Designing a minibinder against a HicA family toxin

The target was a type II toxin-antitoxin system HicA family toxin from Alphaproteobacteria.

Target sequence: MAPPSTLLERMKRNPAGDWTIADVELLCRQHGLLFRPGKETSHAHAKHPRAEDILTIPARRPIKPVYIRGLVRYIERHGAIE

Starting binder sequence: SRKKELLKKIKKFADENMSKKLANQLKKYVEDEFDKLSISDMLEDVLFFSMSSEPAIQFVKDFLQ

A model of the two together, with the target as the first chain:
Amino acid sequence: MAPPSTLLERMKRNPAGDWTIADVELLCRQHGLLFRPGKETSHAHAKHPRAEDILTIPARRPIKPVYIRGLVRYIERHGAIE
Amino acid sequence: SRKKELLKKIKKFADENMSKKLANQLKKYVEDEFDKLSISDMLEDVLFFSMSSEPAIQFVKDFLQ
């Protein structure tokens, strides 16, 4: 029996799923990203500690696929912390 | 206004203390969301983008003085 797929693998396979900002936060925690939820702007921010760039993600459910794909690519680019 | 003063100070701080890419992201974000962000939000943005570096903490302290 194959091992259960990770959250990263599931988001990569299906960026158009019903993903929430809570799913994004969980993925960030799993991969060592700093995460700050939005307040009045409805945008969240995620940053890898060693990255030169940050992600800004609109928090409206469902998270649009472009941001899910961007998050996956960002994590894969900086995944050495894992 | 004090919020507009903060915006100018943030742009200078970002250019002097952050990578070019990160500085441009911070500047663009606070400019684009200026009407929605409080002063407190903008200071928190500086801290988060800088990972609470010592210069960013001092910047916040200096502004709030």

Every structure here was computed, and every binding outcome is a prediction drawn from a modelled interface rather than a measurement.

Trial 1. L37I with D41E appeared to improve predicted binding. In a binder loop, L37 had packed on target T41, whereas I37 made no steady contact. On binder helix 3, D41 had sat near the like charge of target E40, while the longer E41 packed on target K39 and formed a salt bridge with it. Trading repulsion for attraction probably outweighed the lost packing, though neither swap was tested alone. Both entered the baseline.

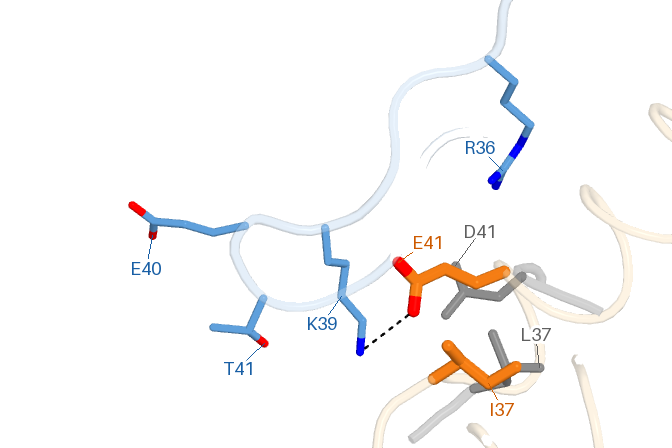
D41E and L37I near target R36, K39, E40 and T41, with old side chains gray, new ones orange and target residues blue. Here and below, any dashes link polar atoms that lie close in one sampled model; the text counts only contacts that most of the models share.

Trial 2. Status of F48Q with F49I: predicted affinity fell far below the baseline. On helix 3, F48 had packed against target L34, F35, R36, H45 and I54, and F49 against H45 and I54. The variant could not be placed with confidence. Presumably neither a polar amide nor a smaller branched chain could replace a flat ring on this largely strand-built surface.

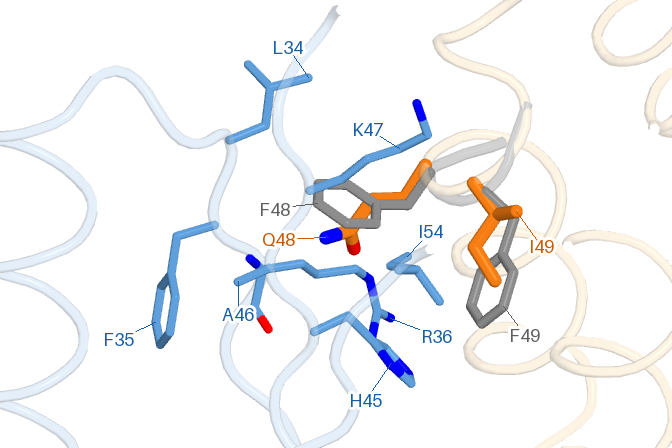
F48Q and F49I laid onto the earlier pose, near target L34, R36, H45 and I54.

Trial 3. Computed for K21L with L22I: much weaker binding. On helix 2, K21 had formed a salt bridge with target D53, and L22 had packed on target I54. No reliable pose emerged. Leucine offers an aspartate no polar partner, and isoleucine branches closer to the backbone than leucine, so either swap may have spoiled the fit.

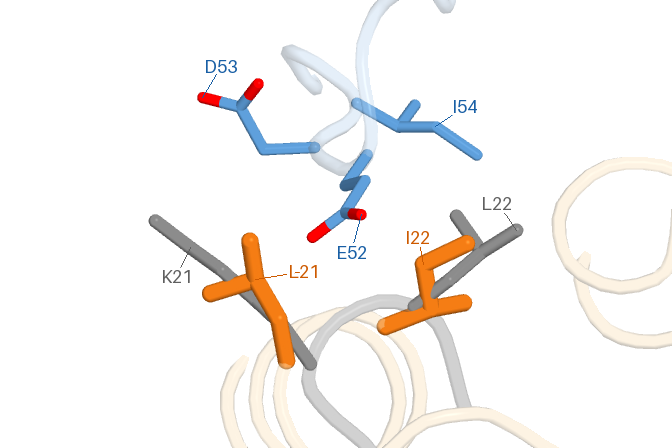
K21L and L22I beside target E52, D53 and I54.

Trial 4. F49D with M51Q presumably made the binder far inferior to the baseline in modelled binding. F49 had covered target H45 and I54, while M51, in the loop after helix 3, had rested on target L34, K47 and P49. The new pose was uncertain. Burying a charge against I54 would be costly, which may explain the loss.

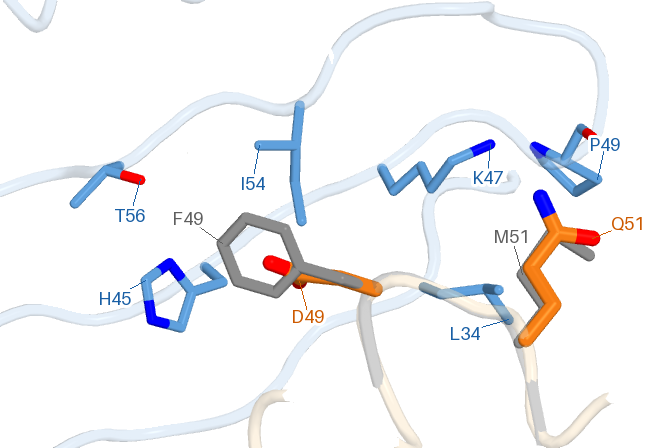
F49D and M51Q laid onto the earlier pose, near target L34, H45, P49 and I54.

Trial 5. Checked in silico, F49G with M51F looked like a large downgrade. Glycine removed the ring that had met target H45 and I54, and phenylalanine put a rigid one where methionine had met L34, K47 and P49. With no convincing pose, a ring at 51 apparently could not make up for one missing at 49.

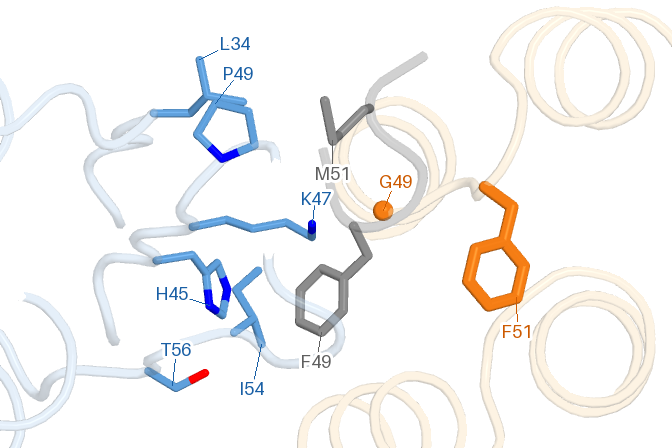
F49G and M51F laid onto the earlier pose, near target L34, H45, K47 and I54.

Trial 6. The K21N and Q25K swaps seemed to hurt predicted binding badly. N21 gave up the salt bridge to target D53 and hydrogen-bonded to the backbone of target E52. On helix 2, Q25 had packed on target D53 and I54 and hydrogen-bonded to the I54 backbone, but K25 only grazed them. Losing this grip on the target loop probably mattered, even though binder F48 regained a contact with target K47.

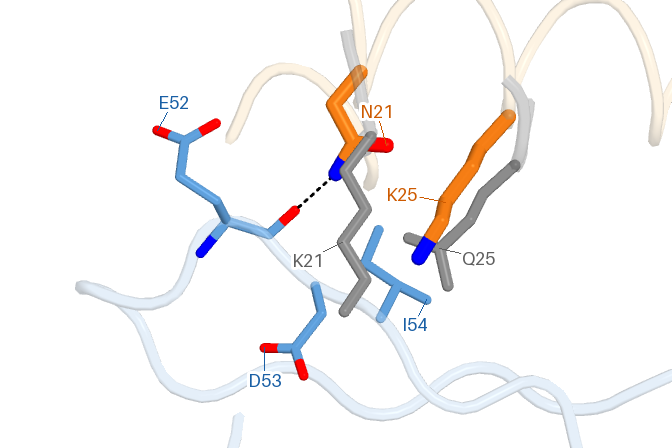
K21N and Q25K beside target E52, D53 and I54.

Trial 7. S19N with L22Y appeared to impair predicted binding severely. S19, in a binder loop, had only brushed target E52, while L22 had packed on target I54. The model found no dependable placement. A bulky tyrosine may have crowded a space suited to leucine, although N19 could also have contributed.

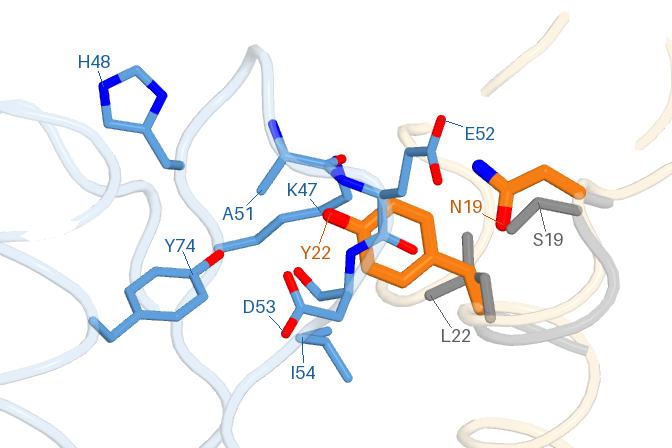
S19N and L22Y laid onto the earlier pose, near target K47, E52, D53 and I54.

Trial 8. Status of Q25E with F49M: computed affinity was greatly diminished. The pose became unreliable. Glutamate cannot donate a hydrogen bond as Q25 could to the target I54 backbone, and it would bring negative charge toward target D53. Methionine stayed hydrophobic but lacked the flat face F49 had offered target H45. Either could have been responsible.

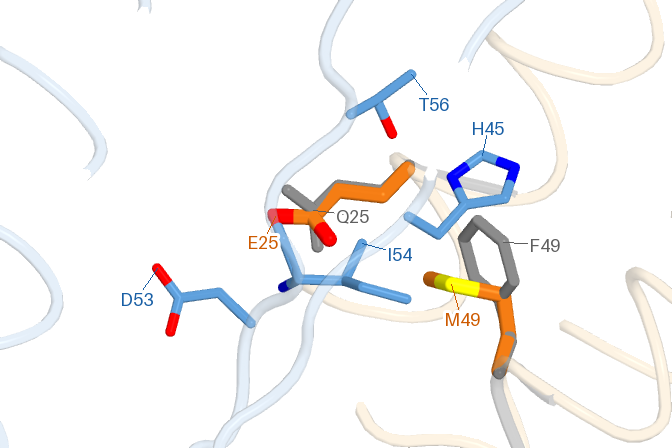
Q25E and F49M laid onto the earlier pose, near target H45, D53, I54 and T56.

Trial 9. Computed for Y29R with E33L: far weaker binding. On helix 2, Y29 had packed on target H43, H45 and T56, and E33 had just reached H43. The pose shifted. R29 packed on target R36 and H45 and hydrogen-bonded to the P37 and H43 backbones, but sat close to the positive charge of R36. L33 met target K39 and S42, while binder K21 and Q25 left target D53. The new contacts apparently did not repay the repulsion and displacement.

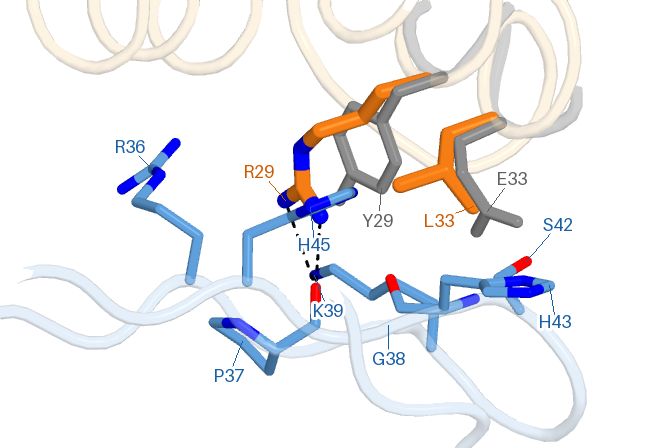
Y29R and E33L, with the old binder laid onto the new pose, near target R36, K39, H43 and H45.

Trial 10. E33F with E41D presumably left modelled binding on par with the baseline. F33 packed on target T41 and H43, while binder Y29 traded H43 for T41. Where E41 had paired with target K39, D41 paired with both R36 and K39 but again neighboured the negative E40. Gains and costs may have cancelled, and neither swap was kept.

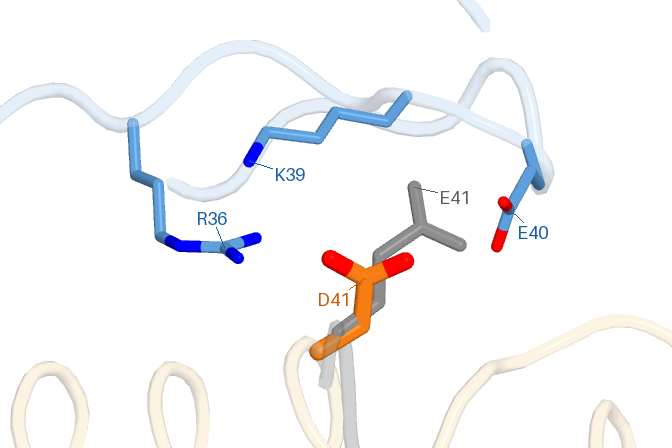
E41D among target R36, K39 and E40.

Trial 11. Checked in silico, Q25M with F48L looked like a major downgrade. No trustworthy pose was found. Methionine could not reproduce the hydrogen bond from Q25 to the target I54 backbone, and leucine probably covered less of the patch around target L34, R36 and H45 than F48 had. Hydrophobicity alone seemed insufficient.

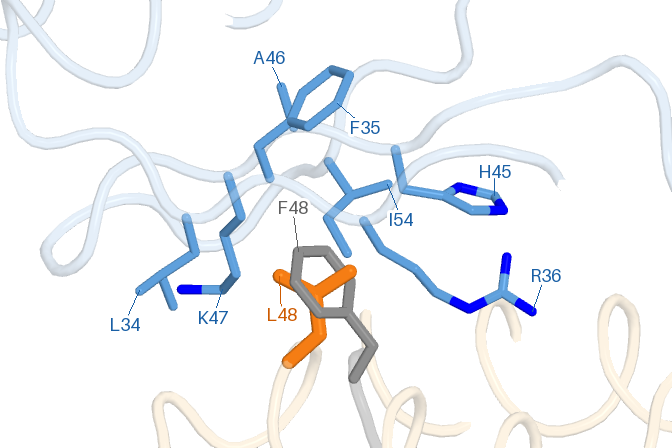
F48L near target L34, F35, R36, H45 and I54.

Trial 12. The E41D and F48W swaps seemed to hurt predicted binding greatly. E41 had paired with target K39 and F48 had lain across the target strands, but the variant had no well-defined pose. Because E41D had been tolerated in trial 10, tryptophan was the likelier cause, perhaps being too large for the site.

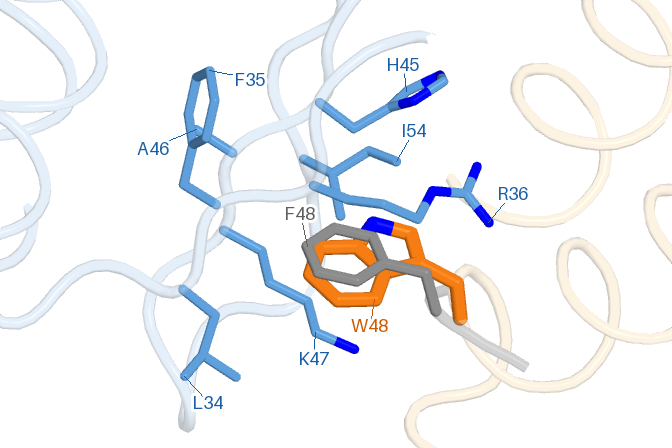
F48W near target L34, F35, R36, H45 and I54.

Trial 13. Q25K with F49Y appeared to impair computed binding sharply. Y49 kept the packing on target H45 and I54 and added a hydrogen bond to H45. K25 still touched I54 but lost the bond to its backbone and the contact with target D53. Binder K21 also lost its salt bridge to D53, despite new packing on target E52. Q25K was shared with trial 6, making it the stronger suspect without clearing tyrosine.

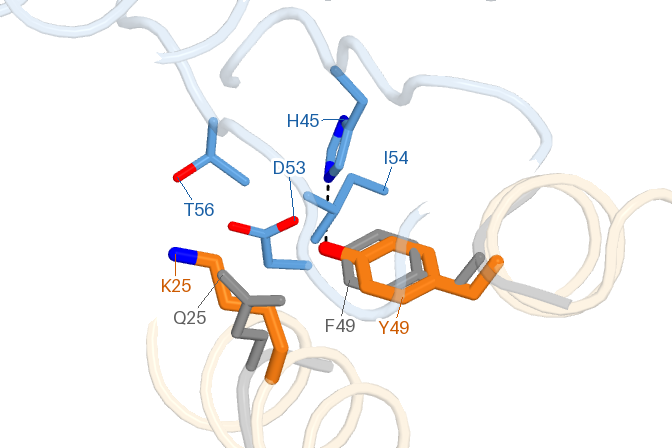
Q25K and F49Y near target H45, D53, I54 and T56.

Trial 14. Status of S19V with K21H: predicted affinity dropped far below the baseline. S19 had lain at the edge of target E52, and K21 had paired with target D53. The variant's placement was doubtful. Valine lacks serine's hydroxyl, and histidine is shorter and stiffer than lysine, so both may have suited this acidic loop poorly.

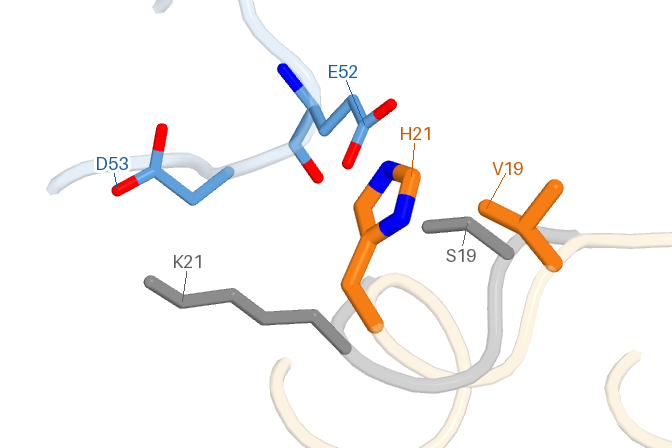
S19V and K21H laid onto the earlier pose, beside target E52 and D53.

Trial 15. Computed for L22K with E44D: much weaker binding. L22 had packed on target I54, and E44, on helix 3, had formed a salt bridge with target R36. No credible pose remained. Lysine would bring a charge to a hydrophobic contact, while the shorter aspartate might not reach R36.

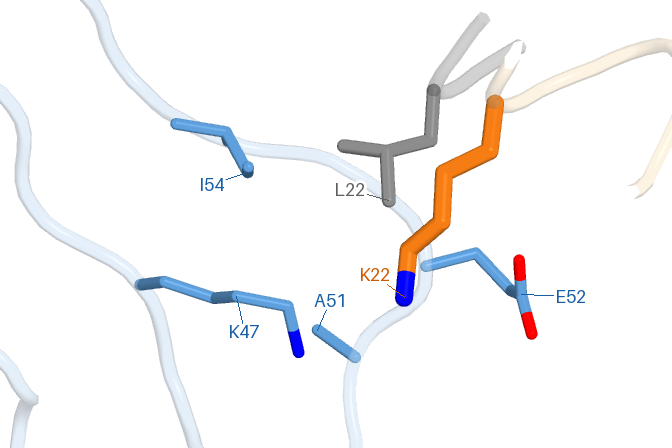
L22K near target K47, A51, E52 and I54.

Trial 16. E44D with M51G presumably made the binder superior to the baseline in modelled binding. D44 traded the salt bridge with target R36 for a backbone hydrogen bond to it, and G51 gave up the packing on target L34, K47 and P49. Elsewhere, binder S19, L22 and E33 gained packing on target E52, D53 and T41, respectively. Removing methionine may have let helix 2 settle closer, though the swaps were not separated. Both joined the baseline, which pointed to L22K as the problem in trial 15.

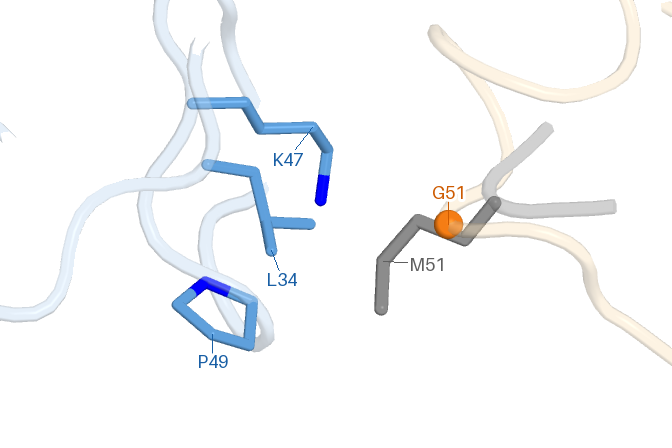
M51G near target L34, K47 and P49.

Trial 17. Checked in silico, K21Q with D45V looked like an upgrade. K21 by then only packed on target D53, and Q21 did likewise. On helix 3, V45 dropped the salt bridge D45 had made with target R36 and scarcely touched it. Binder E41 took up a salt bridge with R36, while D44 lost its backbone bond. These contacts did not clearly explain the gain. Both swaps were kept.

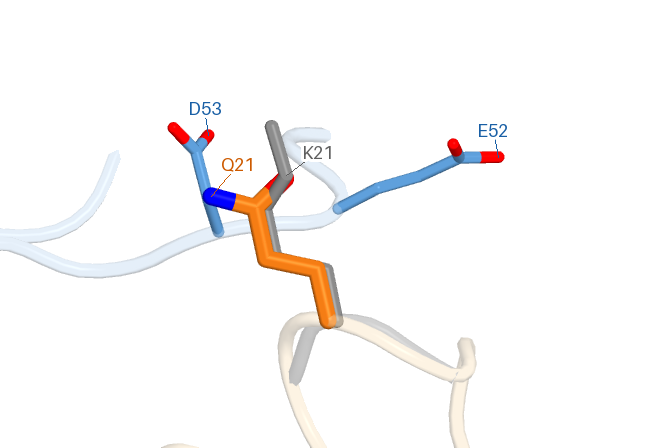
K21Q beside target E52 and D53.

The best design carried L37I, D41E, E44D, M51G, K21Q and D45V. It had a confidently modelled interface and was predicted to bind far better than the start.

Final binder sequence: SRKKELLKKIKKFADENMSKQLANQLKKYVEDEFDKISISEMLDVVLFFSGSSEPAIQFVKDFLQ

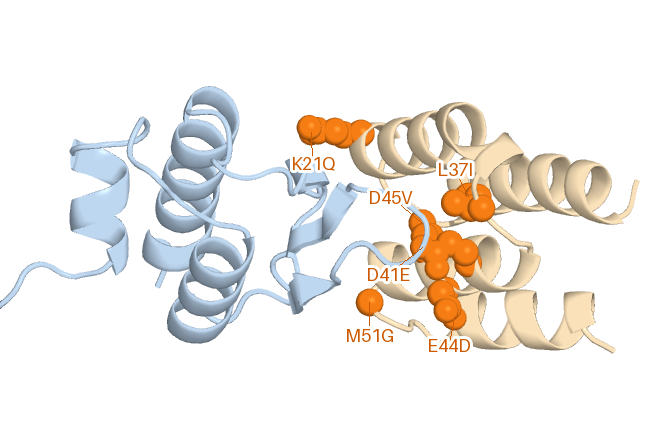
The whole final complex, with the target pale blue, the binder pale orange and side chains differing from the start as orange spheres.

Swaps always came in pairs, so preferences at single positions remained inferences. The predictions favored phenylalanine at binder 48 and 49, covering the target strands around L34 to R36, H45 and K47, along with neighbouring I54. They also favored binder Y29, which packed on target H43, H45 and T56 and hydrogen-bonded to T41. Along the target's E52 to I54 loop, they favored leucine at binder 22 for packing, glutamine at 25 and serine at 19 for hydrogen bonds to the backbone, and glutamine or lysine at 21. An acidic residue at binder 41 suited target R36 and K39, although E40 remained close by.

The salt bridges from binder 21, 44 and 45 appeared dispensable, as did the side chain at 51. The predictions argued against resizing or replacing the rings at 48 and 49, putting branching near the backbone, bulk or charge at 22, removing the amide at 25, or bringing positive charge from 29 toward target R36.